The target is a putative pre-16S rRNA nuclease, possibly just one domain of it.

Target sequence: MPEAGAILPDGTVLGFDVGSRRIGVAVGTALGAGARAVAVINVHASGPDWDALDRVHKEWRPDGLVVGDPLTLDDKHQPARKRAHAFARQLRERYALPVVLIDERSSSVEAAQRFARERADGRKRRRDAEALDAMAAAVIVERWLAAPDQATLLP

Starting minibinder sequence: DEKDALKENLEERIERVESQMKVIDKEAKNVPSGDKEAKERLKNQKKQYKEAKKVFKDLLEEQ

The predicted pose of the binder on its target:
Amino acid sequence: MPEAGAILPDGTVLGFDVGSRRIGVAVGTALGAGARAVAVINVHASGPDWDALDRVHKEWRPDGLVVGDPLTLDDKHQPARKRAHAFARQLRERYALPVVLIDERSSSVEAAQRFARERADGRKRRRDAEALDAMAAAVIVERWLAAPDQATLLP
Amino acid sequence: DEKDALKENLEERIERVESQMKVIDKEAKNVPSGDKEAKERLKNQKKQYKEAKKVFKDLLEEQ
């Protein structure tokens, strides 16, 4: 059976915004009315900080995992797609959970818009830039919750 | 360390935004001259990316 159909719509998911040096993490469930930014994981020369990610996984006990896919026609973004896909395969191997990919081309724009609005409202301070990656992960989870049929099962 | 990692990720976001803006420019060149709705849509899309780029650049400078 395709693993994309294995993530129950009322279950808990962790979502990921994969960067070269930092990975944003968010949690979501349809029953909990949305997504919440929960962590940022460092990426070292040896790879992601799996001990830190294991703690997040243990805390939330997700039923499935959602990874942002930086779809692009530009050759400059091929490494980013390869990085996101490699991370998704590592997640599936480590946690034995369904992993899906979802288009995140505009998730960075949405995260920037939210950050700017929160700053204008006084809810984000100058040094809150560290939260941006986790906010981007929350956008990714929200998009999956809104349209799970648009996610692609990790091959 | 952590500050360098944050700066590098912000730089990566800026590069991706710039690449998407170039894709939008290429798409706009292929829009038929009579299709004003498509031209306006692409212009508005690019504006959103430009605004995101400014947010990321401001954050990078604040680091």

All structures and binding changes here are a computer model's predictions, not measurements.

The first mutant is Ala5Asp/Val55Ile. Ala5, on the binder's first helix, rests against the target's Arg21 and Arg22, while Val55, on the second helix, meets target Ala112. The pair is expected to reduce affinity. Asp5 forms a salt bridge with Arg21 and Ile55 extends to target Ala116, but binder Asn9 loses its hydrogen bonds to the backbone of Arg21 and Arg22. That disturbance may outweigh the gains, and the starting design remains the current lead.

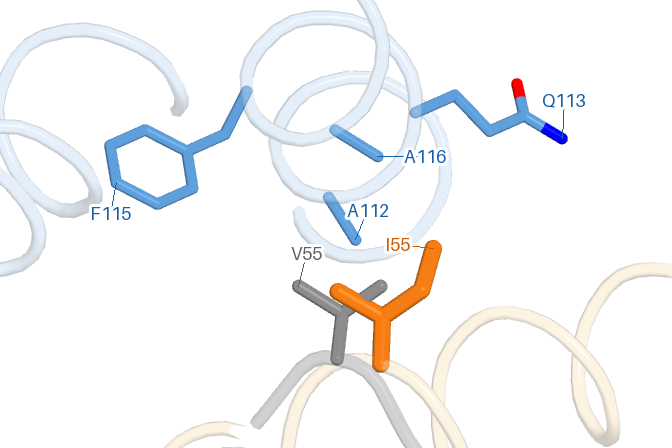
Val55Ile beside target Ala112, Gln113, Phe115 and Ala116, with the old side chain in gray, the new one in orange and target residues in blue. The close-ups each come from a single predicted structure, whose polar contacts are dashed; the description keeps to bonds found in a majority of the models.

Asn9Thr/Leu59Gln changes that hydrogen-bonding asparagine and a leucine lying against the target's Phe115 and Ala129. It scores below the current lead. Thr9 touches Arg22 without making the backbone bonds, and Gln59 brings a polar amide to a largely nonpolar patch. Either could be costly, and salt bridges to target Arg83 and Arg119 also disappear.

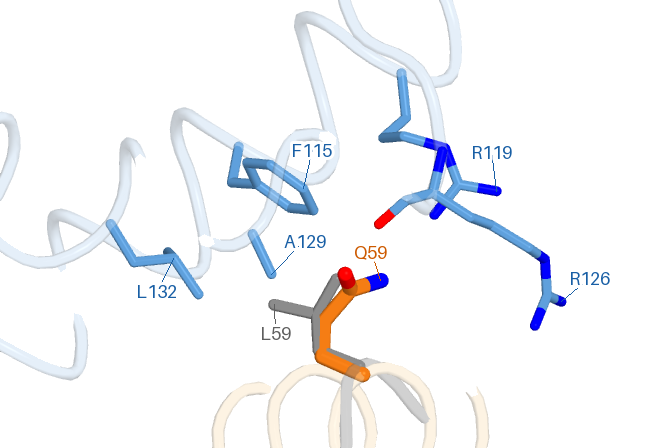
Leu59Gln among target Phe115, Arg119, Arg126, Ala129 and Leu132.

Ala5Gln/Leu59Met revisits the alanine by target Arg21 and the leucine by target Phe115. The calculation strongly disfavors it and cannot place the binder reliably. Methionine is normally a mild replacement for leucine, and no dependable contacts are available to explain the drop.

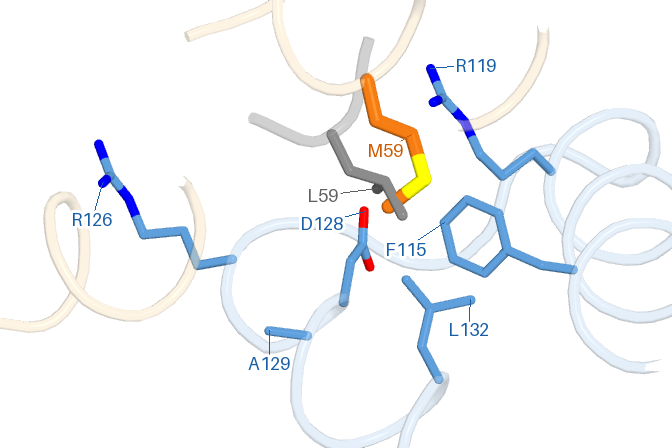
Leu59Met with target Phe115, Arg126, Ala129 and their neighbors.

In Glu2Gln/Leu6Glu, the original glutamate only grazes target Asn42, whereas the leucine nestles against target Arg22, Ala129 and Glu130. Predicted affinity falls. Glu6 retains only Ala129, plausibly because its negative charge is unwelcome near Glu130, and Gln2 just brushes Arg22.

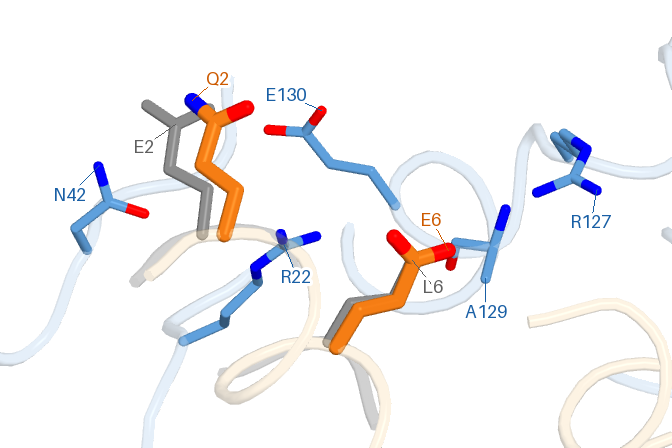
Leu6Glu and Glu2Gln near target Arg22, Asn42, Ala129 and Glu130.

Next comes Glu2Asn/Glu8Tyr/Phe56Trp/Glu62Asp. Besides the peripheral Glu2, it replaces Glu8 and Glu62, which form salt bridges with target Arg21 and Arg119 respectively, and Phe56, which covers target Ser108, Ala112 and Leu132. The mutant is disfavored. Asp62 keeps its bridge, but Tyr8 cannot. The bulkier Trp56 trades Ser108 for target Ala111, and binder Arg13 loses its hydrogen bond to Ser108, perhaps through crowding.

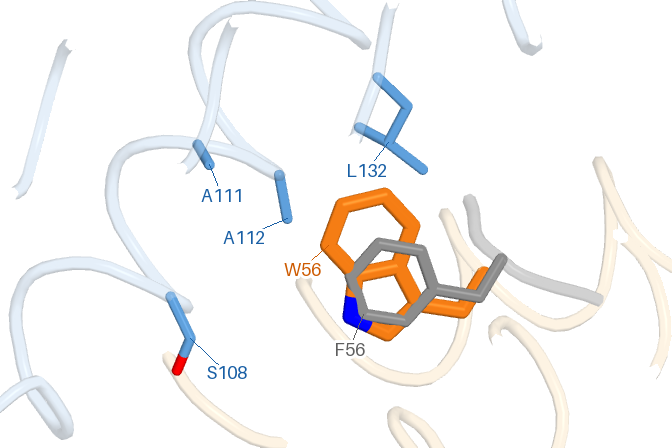
Phe56Trp against target Ser108, Ala111, Ala112 and Leu132.

Glu2Asp/Glu12Gln/Gln20Ile/Ala52Val combines two marginal positions, 2 and 20, with two well-engaged ones. Glu12 hydrogen-bonds to target Ser20 and pairs with target Arg83, while Ala52 sits against target Val109. This mutant scores far below the current lead, with no trustworthy complex. Neutralizing Glu12 is one suspect, and adding a branched side chain at 52 is another.

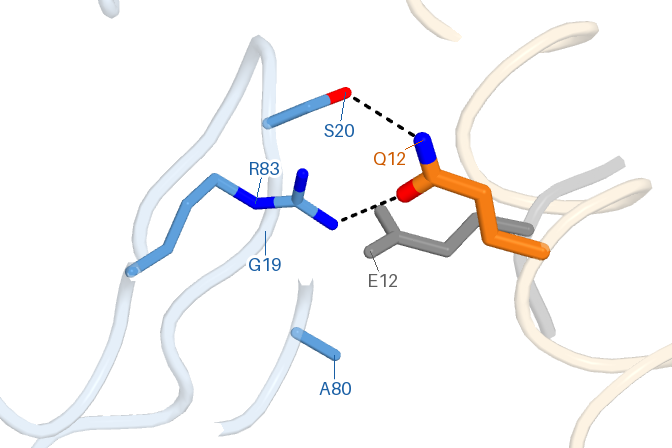
Glu12Gln near target Gly19, Ser20, Ala80 and Arg83.

Arg13Ala/Arg16Glu alters neighboring turns of the first helix. Arg13 forms salt bridges with the target's Asp17 and Asp133, and Arg16 with its Glu104. The substitutions are expected to reduce affinity sharply, and the binding mode becomes uncertain. Removing one positive charge and reversing the other probably leaves the binder badly matched to this acidic cluster.

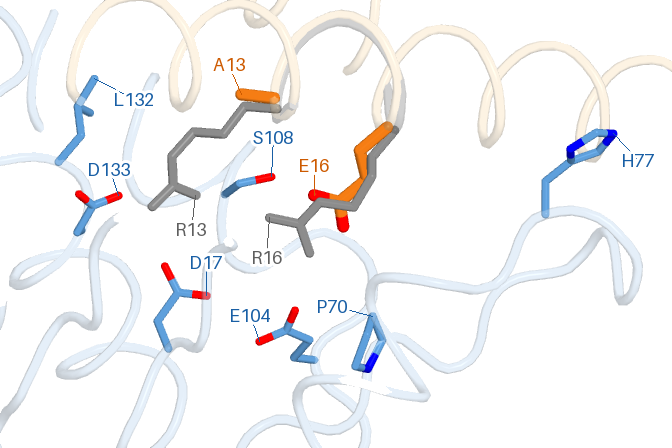
Arg16Glu and Arg13Ala with target residues including Asp17, Glu104, Ser108 and Asp133.

Glu12Arg/Glu62Lys reverses the charges paired with target Arg83 and Arg119. It is heavily disfavored, and the model finds no convincing arrangement. Repulsion is a likely cause, since both new side chains would face arginines.

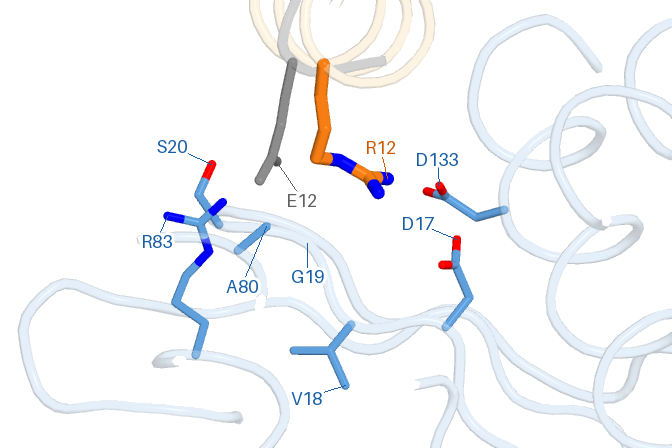
Glu12Arg with target Ser20, Arg83 and surrounding residues.

Asn9Ser/Tyr49Arg replaces the asparagine bonded to the target backbone at Arg21 and Arg22, along with a tyrosine leaning on target Val109. This pair is expected to enhance affinity and becomes the current lead. Ser9 hydrogen-bonds to target Asp133, Arg49 maintains the Val109 contact, and binder Gln20 gains a bond to the backbone of target Arg105. These new bonds may more than offset the lost backbone bonds at position 9 and the lost Glu12 bridge to Arg83, though neither substitution can be credited alone.

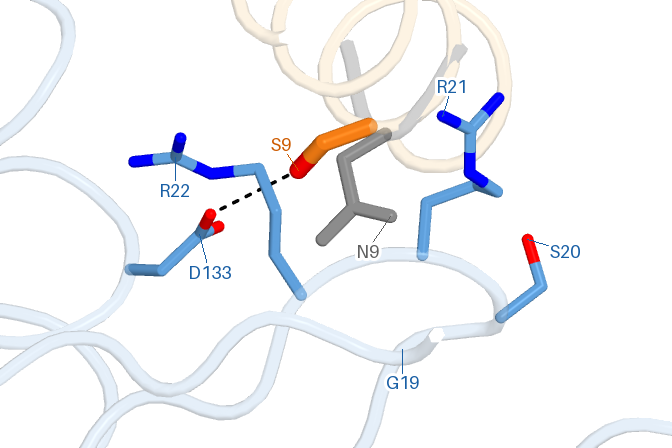
Asn9Ser beside target Gly19, Ser20, Arg21, Arg22 and Asp133.

Ala52Leu/Leu59Arg changes the second helix where it meets target Val109 and Phe115. The score drops far below that of the current lead, and the binder's placement is unreliable. Leucine may be too large at 52, while Arg59 would bring positive charge near target Arg119 and Arg126.

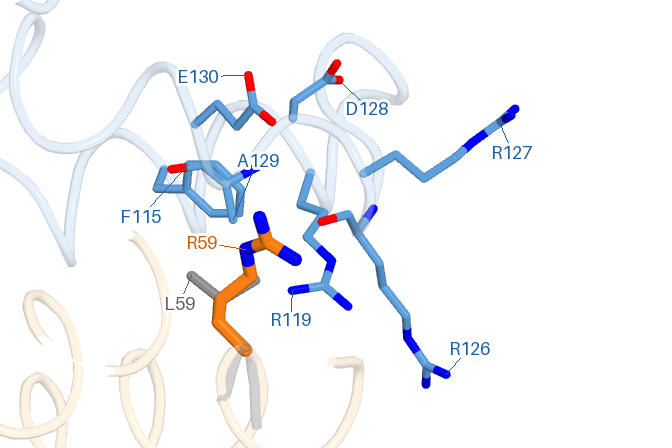
Leu59Arg, laid onto the earlier design's pose, near target Phe115, Arg119, Arg126 and Ala129.

Gln20Asp/Arg49Asp puts acids in place of the glutamine bonded to target Arg105 and the arginine against target Val109. Predicted affinity is essentially unchanged, so the current lead stays. Asp20 makes a salt bridge with Arg105, but the short Asp49 hardly reaches Val109, and binder Val23 leaves target Leu73. Gains and losses appear to cancel.

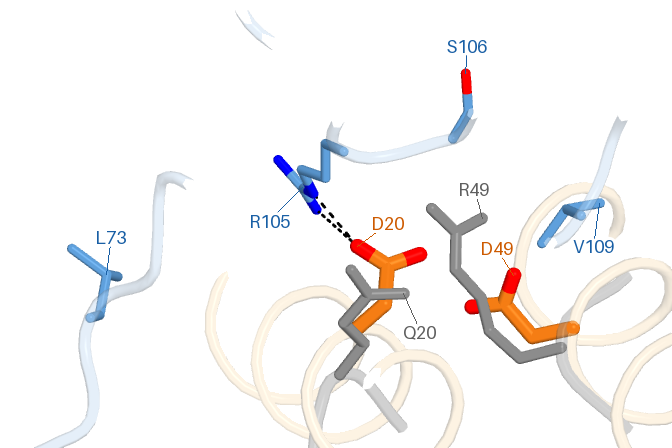
Gln20Asp and Arg49Asp with target Leu73, Arg105, Ser106 and Val109.

In Leu6Phe/Glu12Asp, the outgoing leucine touches target Ala129 and Glu130, and the glutamate bonds to both the side chain and backbone of target Ser20. The calculation disfavors this mutant. Phe6 adds contact with target Arg22, but Asp12 loses the backbone bond, suggesting that length matters at 12 as well as charge.

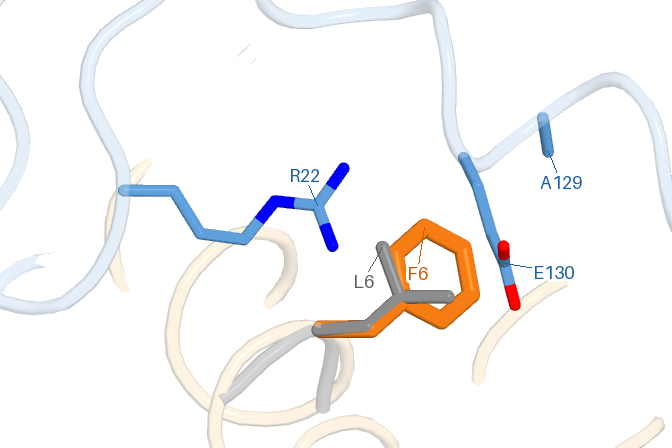
Leu6Phe against target Arg22, Ala129 and Glu130.

Arg16Lys/Glu62Ala changes the partner of target Glu104 and a glutamate that now bridges target Arg119 and Arg126. It scores above the current lead and takes its place. Lys16 preserves the Glu104 bridge, Ala62 still touches Arg126, and the backbone of binder Asp58 gains a hydrogen bond to Arg126. The salt bridges at 62 seem dispensable, although the contacts do not fully explain the gain.

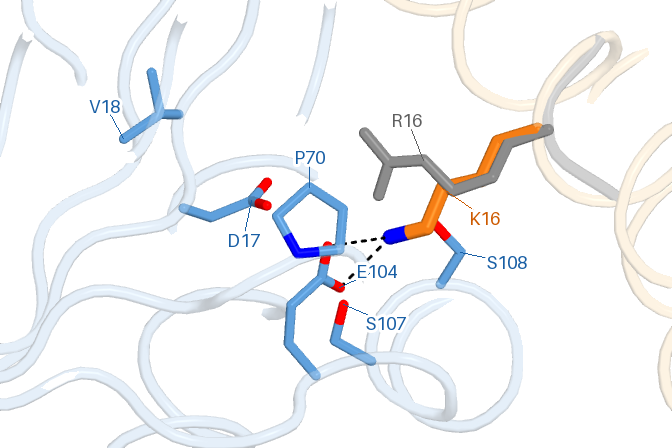
Arg16Lys with target Asp17, Glu104 and nearby residues.

Gln20Glu/Ala38Glu/Arg49His/Phe56Met spans both helices. Gln20 bonds to the backbone of target Arg105, Ala38 has no lasting target contact, Arg49 meets target Val109, and Phe56 covers target Ser108, Ala112 and Leu132. The combination is favored by the calculation, and all four substitutions carry forward. Glu20 lies along Arg105 and bonds to the backbone of target Ser106, His49 holds Val109, and Met56 keeps only Leu132. Binder Arg13 settles against Ser108, possibly helped by the slimmer methionine, and Glu12 recovers its bridge to target Arg83. Glu38 stays clear of the target.

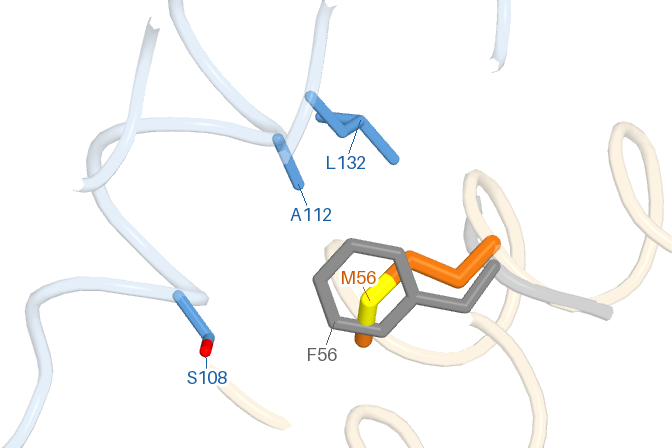
Phe56Met beside target Ser108, Ala112 and Leu132.

Asp1Glu/Glu12Leu/Ala52Asp/Glu61Arg changes two fringe residues, 1 and 61, plus the glutamate linking target Ser20 and Arg83 and the alanine against target Val109. A large loss of affinity is predicted, with no well-defined complex. Leu12 cannot make glutamate's polar bonds, and Asp52 would press a charge against a hydrophobic side chain, so both are plausible causes.

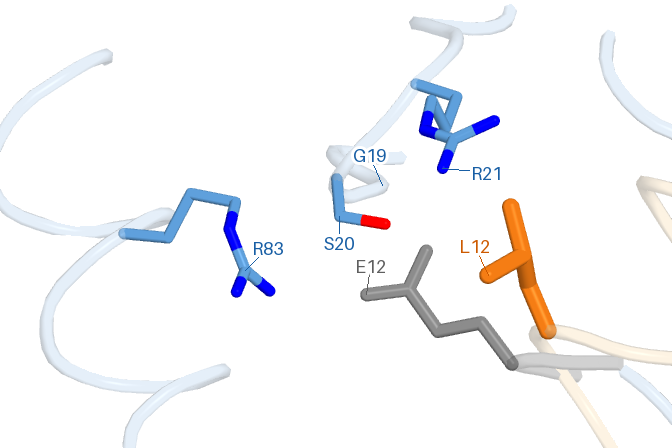
Glu12Leu near target Gly19, Ser20, Arg21 and Arg83.

Glu12Asp/Lys16Gln/Leu59Arg/Ala62Lys alters Glu12 again, along with Lys16, now paired with target Asp17 and Glu104, and Leu59 and Ala62, which both touch target Arg126. It scores far below the current lead. Asp12 keeps only a hydrogen bond to target Ser20, and Gln16 swaps its salt bridges for a bond to target Ser108. Arg59 retains target Phe115 but leaves Arg126 and Ala129, while Lys62 approaches the like-charged target Arg119. Poorer charge matching probably accounts for much of the loss.

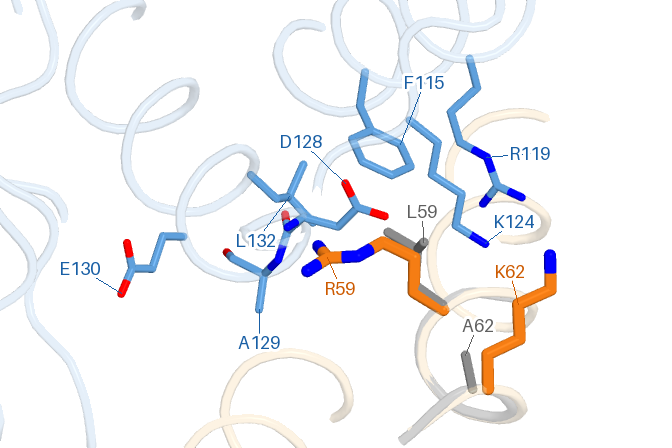
Leu59Arg and Ala62Lys with target residues including Phe115, Arg119 and Asp128.

Ser9Asp/Glu20His/His49Phe/Gln63Trp replaces the serine bonded to target Asp133, the glutamate beside target Arg105, the histidine on target Val109 and the loosely engaged terminal glutamine. The calculation strongly disfavors it and leaves the binding geometry in doubt. Asp9 might repel Asp133, and His20 gives up a negative charge near Arg105.

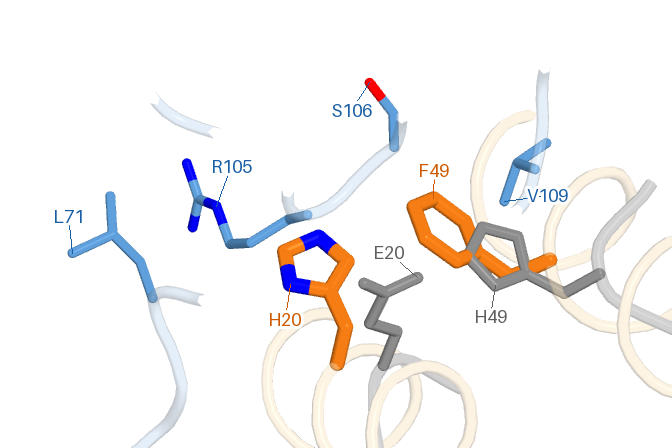
Glu20His and His49Phe near target Leu71, Arg105, Ser106 and Val109.

The best design overall carries Asn9Ser/Arg16Lys/Gln20Glu/Ala38Glu/Tyr49His/Phe56Met/Glu62Ala. It scores far above the starting design, and its interface is predicted with confidence.

Final sequence: DEKDALKESLEERIEKVESEMKVIDKEAKNVPSGDKEEKERLKNQKKQHKEAKKVMKDLLEAQ

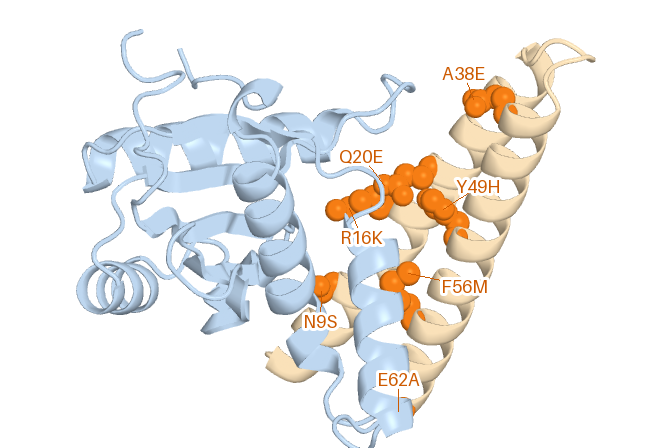
The final complex, with the target in pale blue, the binder in pale orange and side chains that differ from the start as orange spheres.

Because substitutions always came in groups, single-position preferences are inferences. On the binder's first helix, the predictions favor close charge matching: Arg13 and Lys16 against the target's Asp17, Glu104 and Asp133, Glu8 by its Arg21, and Glu20 by its Arg105. Position 12 appears to need glutamate for target Ser20 and Arg83, since every mutant replacing it scores lower. Serine at 9 supplies a small hydrogen-bond donor for Asp133, while Ala5 and Leu6 add nonpolar contact.

On the second helix, the predictions favor modest hydrophobic side chains: Ala52 against target Val109, Val55 against Ala112, Met56 against Leu132, and Leu59 against Phe115 and Ala129. Position 49 is more tolerant, with histidine or arginine reaching Val109. Binder Asp58 pairs with target Arg119 and Arg126, and alanine suffices at 62. The changes to avoid, by the same calculations, are acids at 6, 9 or 16, anything larger than alanine at 52, tryptophan at 56, and positive charge at 12, 59 or 62.